# Reshaping a minibinder for a Rhodococcus SDR family oxidoreductase

An arginine projected from a helix of the target, an SDR family oxidoreductase from Rhodococcus, and formed a positively charged patch with a nearby lysine. A 70-residue minibinder was modelled against this patch and the surface beside it. All structures and binding effects described here were computed estimates, and confirming them would take experiments.

Target sequence: MNPVHDSTIFVVGGDHGLGLLIAHRLVKLGAQRIGLIGCDVKQGEIAARGLFESASGIWALSGAGNLSSNDDAGRVVAELAASLGDADILINCLPGDNAVTDVVLKSMRALGHGTVVHVGGTCESDSGGVRVRWVAVDEDLVVANEVLARLEHN

Starting binder: MTEEELIKLVKELAKKRAEEYRKTGEKKKIINIKIDEETELEVIFNAFRDPDGDIVVMAEAPGLSLVYIE

In silico complex, binder last:
């Protein structure tokens, strides 16, 4: 699968910092459907608008909520999926655990495909057509190419 | 100053930072923006080249993050 152009991509923490840089890099490499997930409605809207303005034909949306709440994470994911489609790729850039990955993994396993990339560690697994990857990052401004390399090694 | 005016100003500053970075190599600059008589926003601009050679400027402040690429 071409992970960038033909996929629906959700980026947790994509409304700022590393996640936003990765989102812009994905757009530059041809992503057409990106959902940004965070905790601040306005910050997400500003970020999504920036992505939308950076390329023609991109669908960039944001959702915000209490991401440690399973109910709220489920709501945010469902709202983005209603507009962009179910996530084919999840990139999780927030430190620590949040409920978004669990919600999205459940959907991906039911569909029998998908890729999850966790930024900040190493652990690889495959189950039911779902790939989970980890990217270790230097705390400097991050090279989104490392994330894409993980996605492209199929 | 409205939110839209702030976003526009920060984008314009990021474009200027890209030009300054290209000419001088200065990577980081902090600009304080007066939003009203009692409020200033400290915006940190970081500039670097991405792997394709484009100039990237990230502007960050509380509640606001913007990326400019040229």
């Amino acid at each position: 699968m071409n992970p960038v152009h033909d996929s629906t991509i959700f980026v947790v923490g994509g409304d700022h910092g590393l996640g936003l840089l990765i989102a812009h890099r994905l757009v530059k490499l041809g992503a057409q459907r990106i959902g940004l997930i965070g905790c601040d409605v306005k910050q997400g809207e500003i970020a999504a608008r920036g992505l939308f303005e950076s390329a023609s034909g991109i669908w960039a949306l944001s959702g915000a909520g209490n991401l440690s709440s399973n109910d709220d994470a489920g709501r945010v994911v469902a709202e983005l999926a209603a507009s962009l489609g179910d996530a084919d790729i999840l990139i999780n850039c927030l430190p620590g655990d949040n409920a978004v990955t669990d919600v999205v993994l459940k959907s991906m396993r039911a569909l029998g495909h998908g890729t999850v990339v966790h930024v900040g560690g190493t652990c690889e697994s495959d189950s039911g057509g779902v790939r989970v990857r980890w990217v270790a990052v230097d705390e400097d401004l991050v090279v989104a190419n490392e994330v894409l390399a993980r996605l492209e090694h199929n | 100053m409205t939110e839209e005016e702030l976003i526009k100003l920060v984008k314009e500053l990021a474009k200027k930072r890209a030009e300054e970075y290209r000419k001088t190599g200065e990577k980081k600059k902090i600009i304080n923006i007066k939003i009203d008589e009692e409020t200033e926003l400290e915006v940190i601009f970081n500039a670097f080249r991405d792997p394709d050679g484009d100039i990237v400027v990230m502007a960050e402040a509380p509640g606001l993050s913007l990326v400019y690429i040229e």

At the start, binder D50, D52 and D54 formed salt bridges with the patch, target R25 and K28. The binder's strands laid F48, M58 and V67 across a surface that included target L20, L21 and L141. On its first helix, E3, E4 and K11 paired with target K42, R49 and E53, respectively. Each variant was made from the running best and compared with it.

## E4->D and I69->E

The predicted effect of E4->D with I69->E was positive. On the binder's first helix, the shorter D4 kept the salt bridge to target R49. On the fourth strand, E69 rested against target H24, which isoleucine had only grazed. A polar partner may have suited that histidine, although neither substitution was tested alone. Both were carried forward.

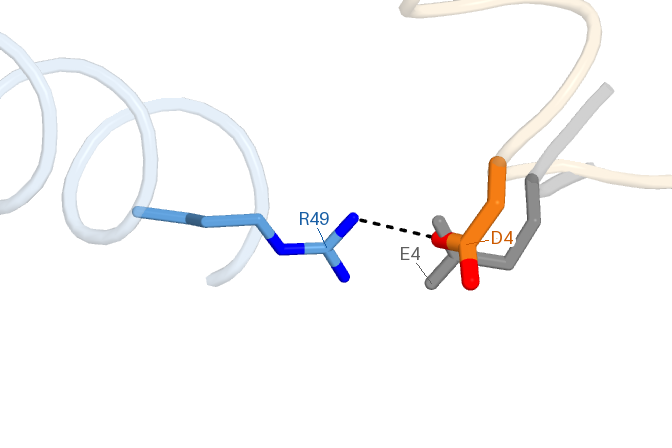
Binder E4->D beside target R49, with the old side chain in gray, the new one in orange and the target residue in blue. The close-ups each come from a single predicted structure, whose polar contacts are dashed; the text counts only contacts that most of the models share.

## R17->H and T39->N

The calculation favored R17->H with T39->N, and this variant became the running best. Neither binder position, on the first helix and second strand respectively, had a lasting target contact before or after. Elsewhere, binder L64 lost its contact with target I46. The contacts did not explain the gain.

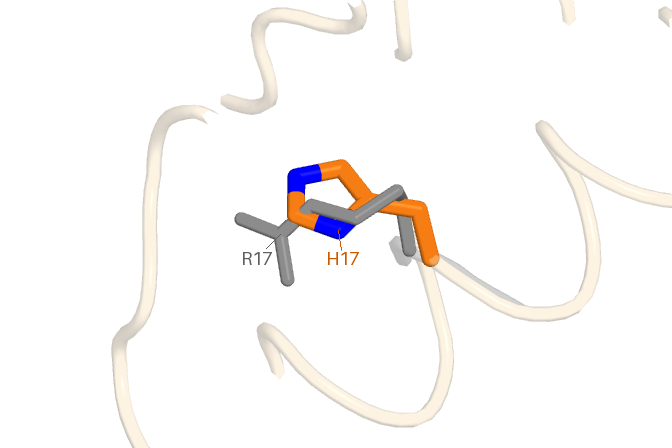
Binder R17->H, with no target residue near enough to be drawn.

## I44->V and E69->I

The variant with I44->V and E69->I was predicted to bind more weakly and was set aside. Binder position 44, on the second strand, did not engage the target with either side chain. Restored I69 only brushed target H24 and K28, so looser packing against the histidine was a plausible contributor.

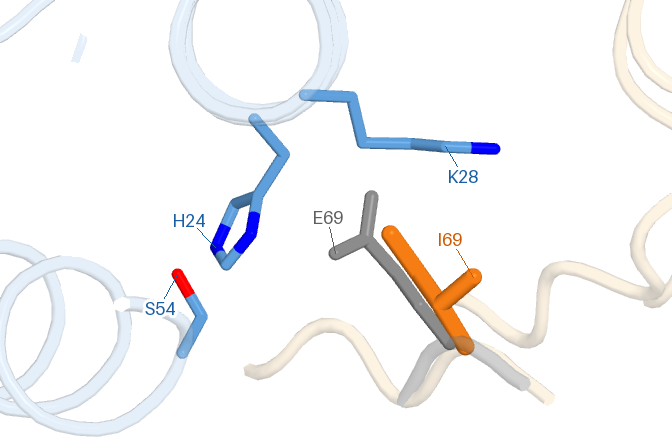
Binder E69->I with target H24, K28 and S54.

## D50->E and L66->R

D50->E with L66->R was strongly disfavored by the calculation. Binder D50, on the second strand, had bridged to target R25 and K28, while L66, on the fourth, had covered target I46. The variant could not be placed reliably. A longer acid may have misaligned the bridges, or arginine may have suited the nonpolar isoleucine poorly.

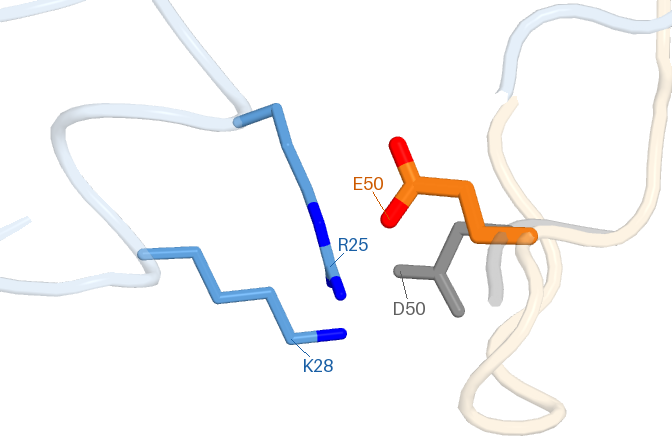
Binder D50->E, laid onto the earlier design's pose, with target R25 and K28.

## I7->L and P51->R

Together, I7->L and P51->R were predicted to impair binding severely. I7 on the binder's helix had touched target I46, and P51 in a loop had lain against target R25 and N145. No dependable bound arrangement emerged. Arginine would both remove proline's rigidity and bring positive charge to a positive patch, though the change at position 7 could also have mattered.

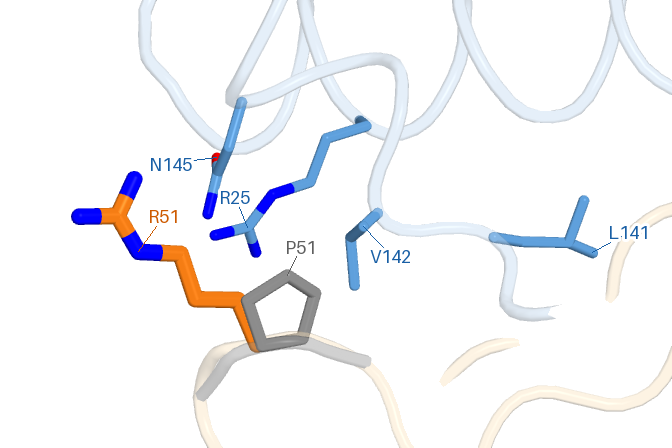
Binder P51->R, superimposed on the earlier design's pose, with target R25, L141, V142 and N145.

## E3->D

The predicted effect of E3->D was roughly neutral, and it was not kept. Near the start of the binder's helix, aspartate retained the packing and salt bridge with target K42 but no longer reached target I46. That extra reach apparently contributed little.

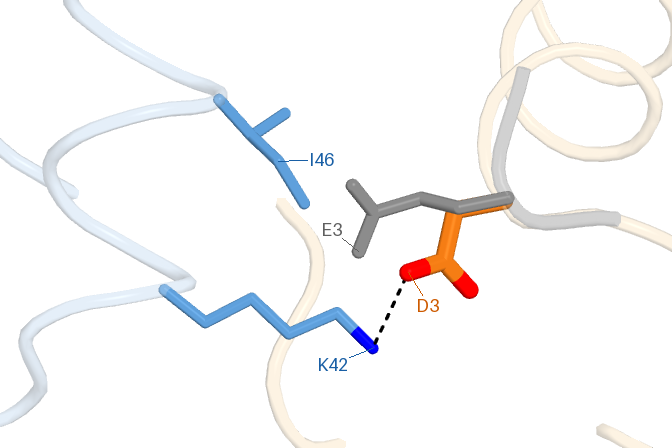
Binder E3->D beside target K42 and I46.

## D4->N and D50->S

With D4->N and D50->S, the binder was predicted to bind much more weakly. Its N4 offered target R49 a hydrogen bond in place of a salt bridge, and S50 hydrogen-bonded to target R25 where aspartate had bridged to R25 and K28. Binder D52 also let go of target K28, and binder E69 of target H24. Neutral polar groups seemed poor replacements for charge at one or both positions.

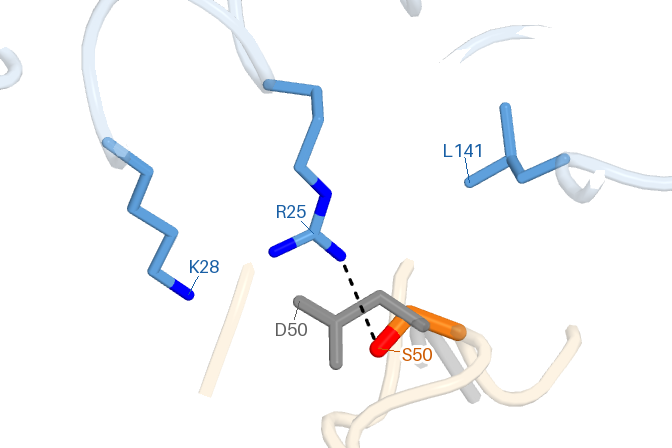
Binder D50->S with target R25, K28 and L141.

## N46->D and E69->I

Combining N46->D with E69->I had a large negative predicted effect. Binder position 46, on the second strand, made no persistent target contact in either form. I69 again only skimmed target H24, and binder P51 came away from target R25. The drop exceeded that of the earlier variant with E69->I, hinting at a cost from the new aspartate that the contacts did not clearly explain.

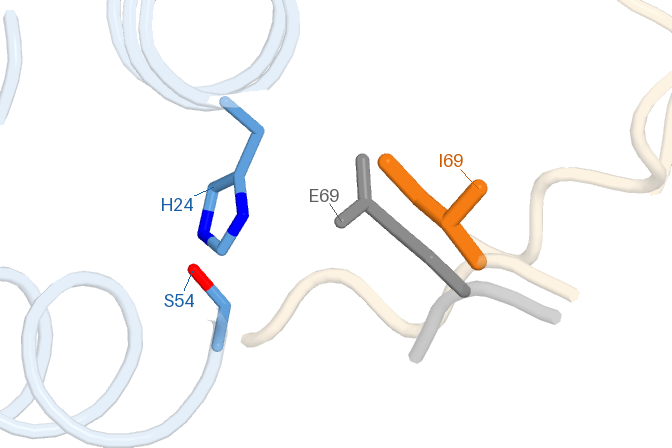
Binder E69->I near target H24 and S54.

## D4->E and E60->S

The calculation heavily disfavored D4->E with E60->S. Binder D4 had paired with target R49, and E60, on the third strand, had hydrogen-bonded to the backbone of target G17. The variant's placement was uncertain. Because glutamate at position 4 had reached R49 in the starting design, suspicion fell more on serine, perhaps too short to reach the target's loop.

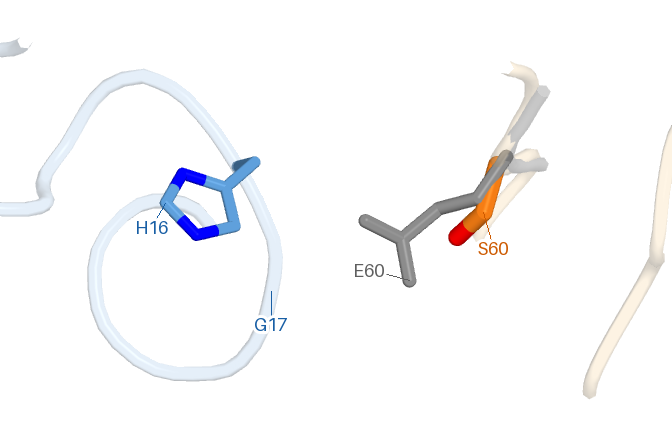
Binder E60->S, overlaid on the earlier design's pose, with target H16 and G17.

## D50->S and V67->A

D50->S and V67->A were predicted to impair binding greatly. Binder D50 had engaged target R25 and K28, while V67, on the fourth strand, had nestled among target L20, L21 and H24. The variant yielded no trustworthy complex. It gave up both charge and nonpolar bulk, and either loss could have been responsible.

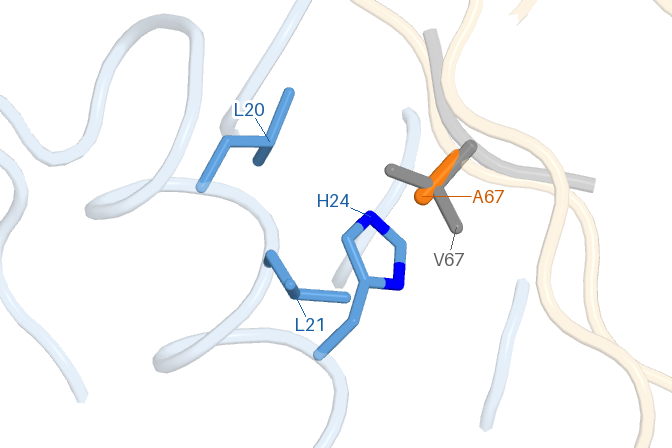
Binder V67->A with target L20, L21 and H24.

## S65->P and E69->I

For S65->P with E69->I, the predicted effect was strongly negative. These residues of the binder's fourth strand had leaned on target H16 and H24, respectively, and their replacements could not be positioned with confidence. Proline lacks a backbone amide hydrogen and may have distorted the strand, adding to any cost of losing E69.

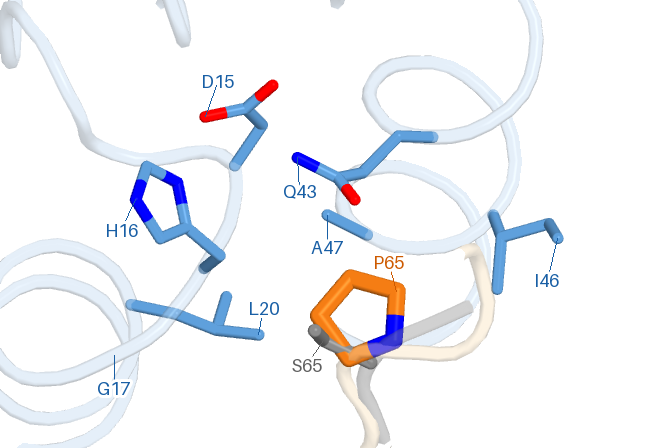
Binder S65->P amid target residues including D15, H16, G17 and Q43.

## D4->E and M58->I

The variant carrying D4->E and M58->I was predicted to bind far more weakly. Binder E4 still bridged to target R49, and I58, on the third strand, touched target G17 and L21 as methionine had. Binder L64 even gained contacts with target Q43 and I46. The contacts therefore left the loss unexplained, though branched isoleucine may have fitted less well than flexible methionine.

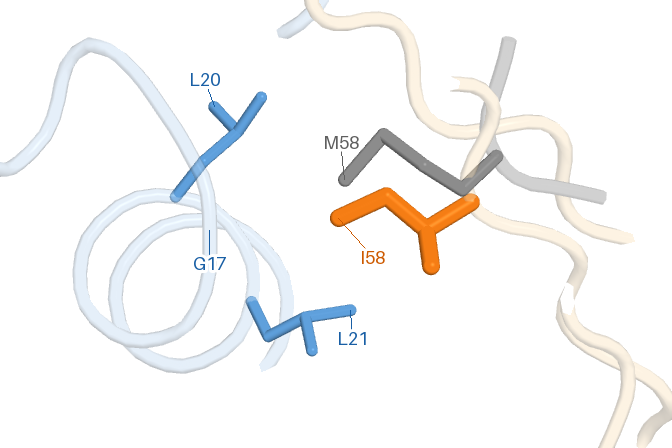
Binder M58->I against target G17, L20 and L21.

## H17->R and M58->F

H17->R with M58->F was disfavored by the calculation. Binder position 17 still had no stable target contact, and F58 kept methionine's partners, target G17 and L21. However, binder G63, V67 and E69 lost contacts with target Q43, L21 and H24, respectively. The rigid ring may have shifted the sheet, but the variant also reversed part of an earlier favorable pair.

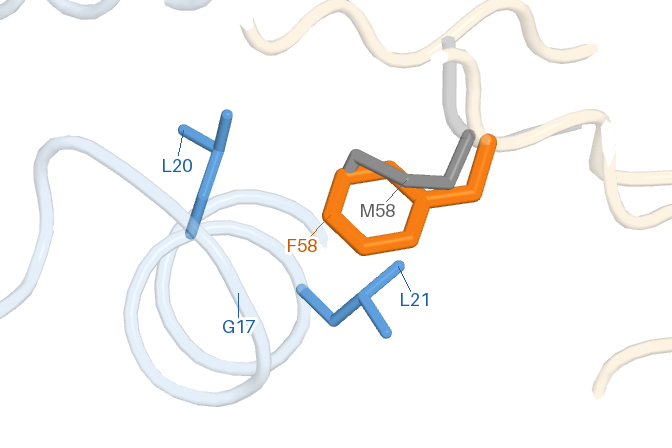
Binder M58->F against target G17, L20 and L21.

## K11->R and E60->S

A large negative effect was predicted for K11->R with E60->S. K11 on the binder's helix had formed a salt bridge with target E53, and E60 had held the backbone of target G17. No reliable binding geometry was found. This second setback involving S60 suggested that the glutamate mattered, although it was never changed alone.

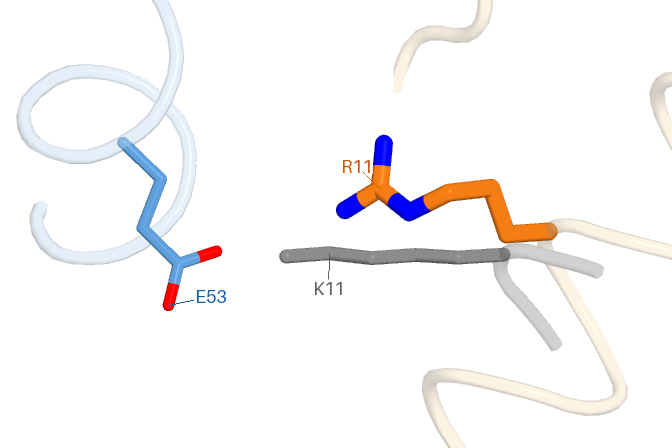
Binder K11->R beside target E53.

## F48->Q

F48->Q left predicted binding essentially unchanged and was not adopted. On the binder's second strand, phenylalanine had contacted target L21 and L141, whereas glutamine retained only L141. The aromatic ring thus appeared dispensable, possibly because binder M58 and V67 also covered target L21.

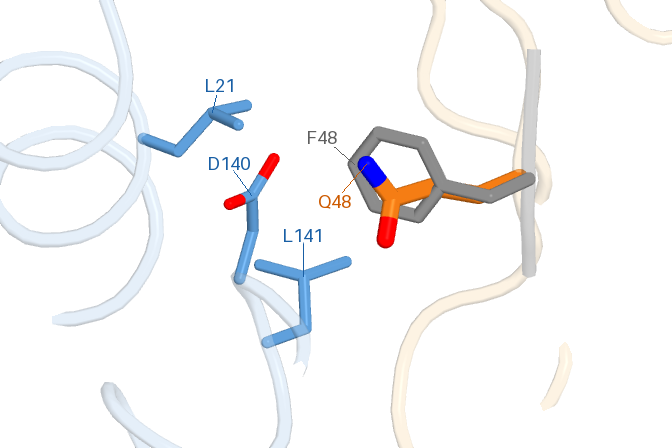
Binder F48->Q with target L21, D140 and L141.

## D52->Y and S65->N

The pair D52->Y and S65->N was predicted to impair binding sharply. D52 in the binder's loop had formed salt bridges with target R25 and K28, and S65 had sat against target H16. The variant had no convincing placement. Tyrosine removed a complementary charge, while asparagine may have crowded a spot suited to a small residue.

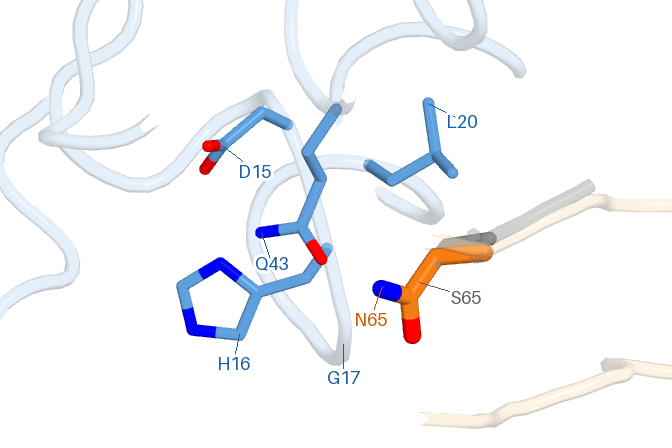
Binder S65->N with target D15, H16, G17, L20 and Q43.

## F48->I and P51->K

The calculation strongly disfavored F48->I with P51->K. Binder F48 had lain on target L21 and L141, and P51 on target R25 and N145, but the new contacts were too uncertain to read. As with arginine earlier, lysine at position 51 may have loosened the loop or been repelled by target R25. Tolerance of glutamine at position 48 did not rule out a cost from isoleucine.

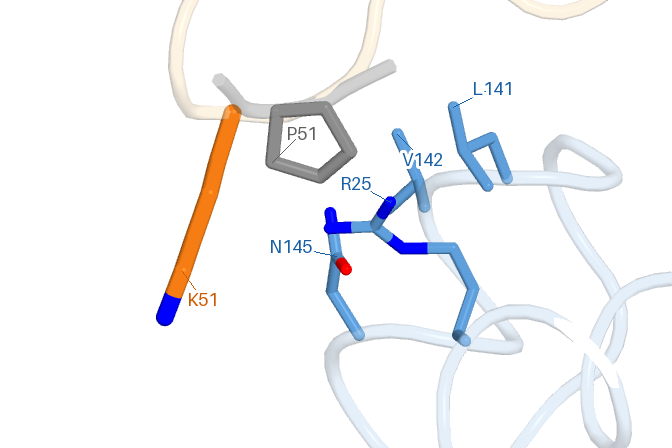
Binder P51->K with target R25, L141, V142 and N145.

## E3->I and D50->P

With E3->I and D50->P, predicted binding was far weaker. Binder E3 had paired with target K42 and touched target I46, while D50 had paired with target R25 and K28. The complex could not be modelled with assurance. Both substitutions removed an acid facing positive charge, and proline may also have bent the binder's second strand.

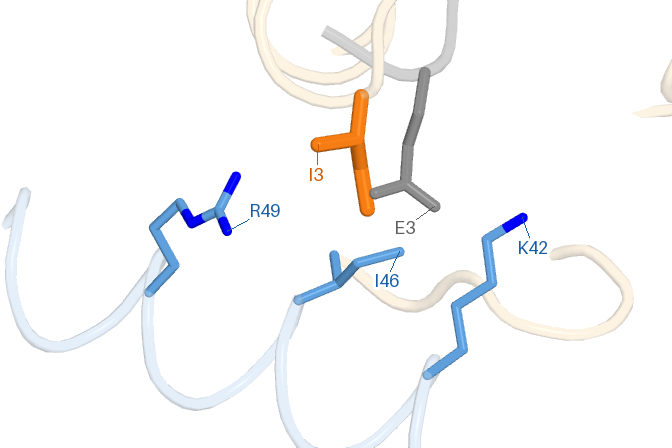
Binder E3->I near target K42, I46 and R49.

## K11->L

K11->L was predicted to improve binding and was carried forward. Leucine on the binder's helix traded the salt bridge with target E53 for packing against the same residue. Binder I7 gained contact with target R49, although binder K8 also came near that arginine's like charge. Exposed salt bridges often contribute little in water, so closer packing plausibly outweighed both the lost bridge and the repulsion.

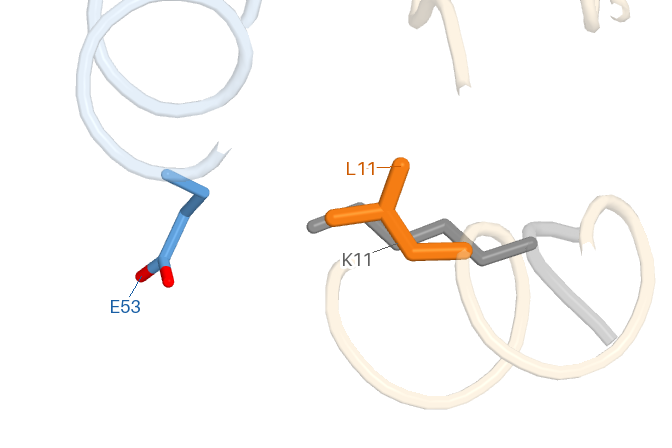
Binder K11->L beside target E53.

## The resulting design

The best design overall combined E4->D, K11->L, R17->H, T39->N and I69->E. It was predicted to bind much more tightly than the starting binder, and its interface was modelled with confidence.

Final binder: MTEDELIKLVLELAKKHAEEYRKTGEKKKIINIKIDEENELEVIFNAFRDPDGDIVVMAEAPGLSLVYEE

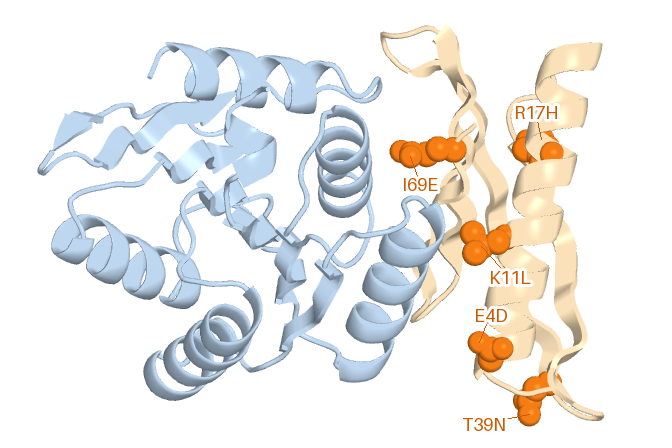
The whole final complex, with the target in pale blue, the binder in pale orange and the side chains that differ from the start as orange spheres.

## What the predictions favored

The predictions favored acidic binder residues opposite the target's positive charges. D50, D52 and D54 served the patch at target R25 and K28, with P51 in the loop among them. On the binder's helix, either acid at position 3 suited target K42, and D4 paired with target R49. Leucine was preferred to lysine at position 11, opposite target E53, and this was the only gain traced to a single substitution.

Along the binder's sheet, the favored design kept flexible M58 and nonpolar V67 over target L20 and L21, while L66 joined the helix's I7 against target I46. Binder E60 reached the backbone of target G17, small S65 met target H16, and E69 lay against target H24. Binder position 48 accepted either phenylalanine or glutamine.

The calculations disfavored variants that replaced binder D50 or D52, put a positive residue at 51, placed a branched or aromatic side chain at 58, shortened E60 or V67, altered S65, charged position 66 or returned 69 to isoleucine. Each of those changes came with a second substitution, so the predictions argued for avoiding them without establishing the cost of any one alone.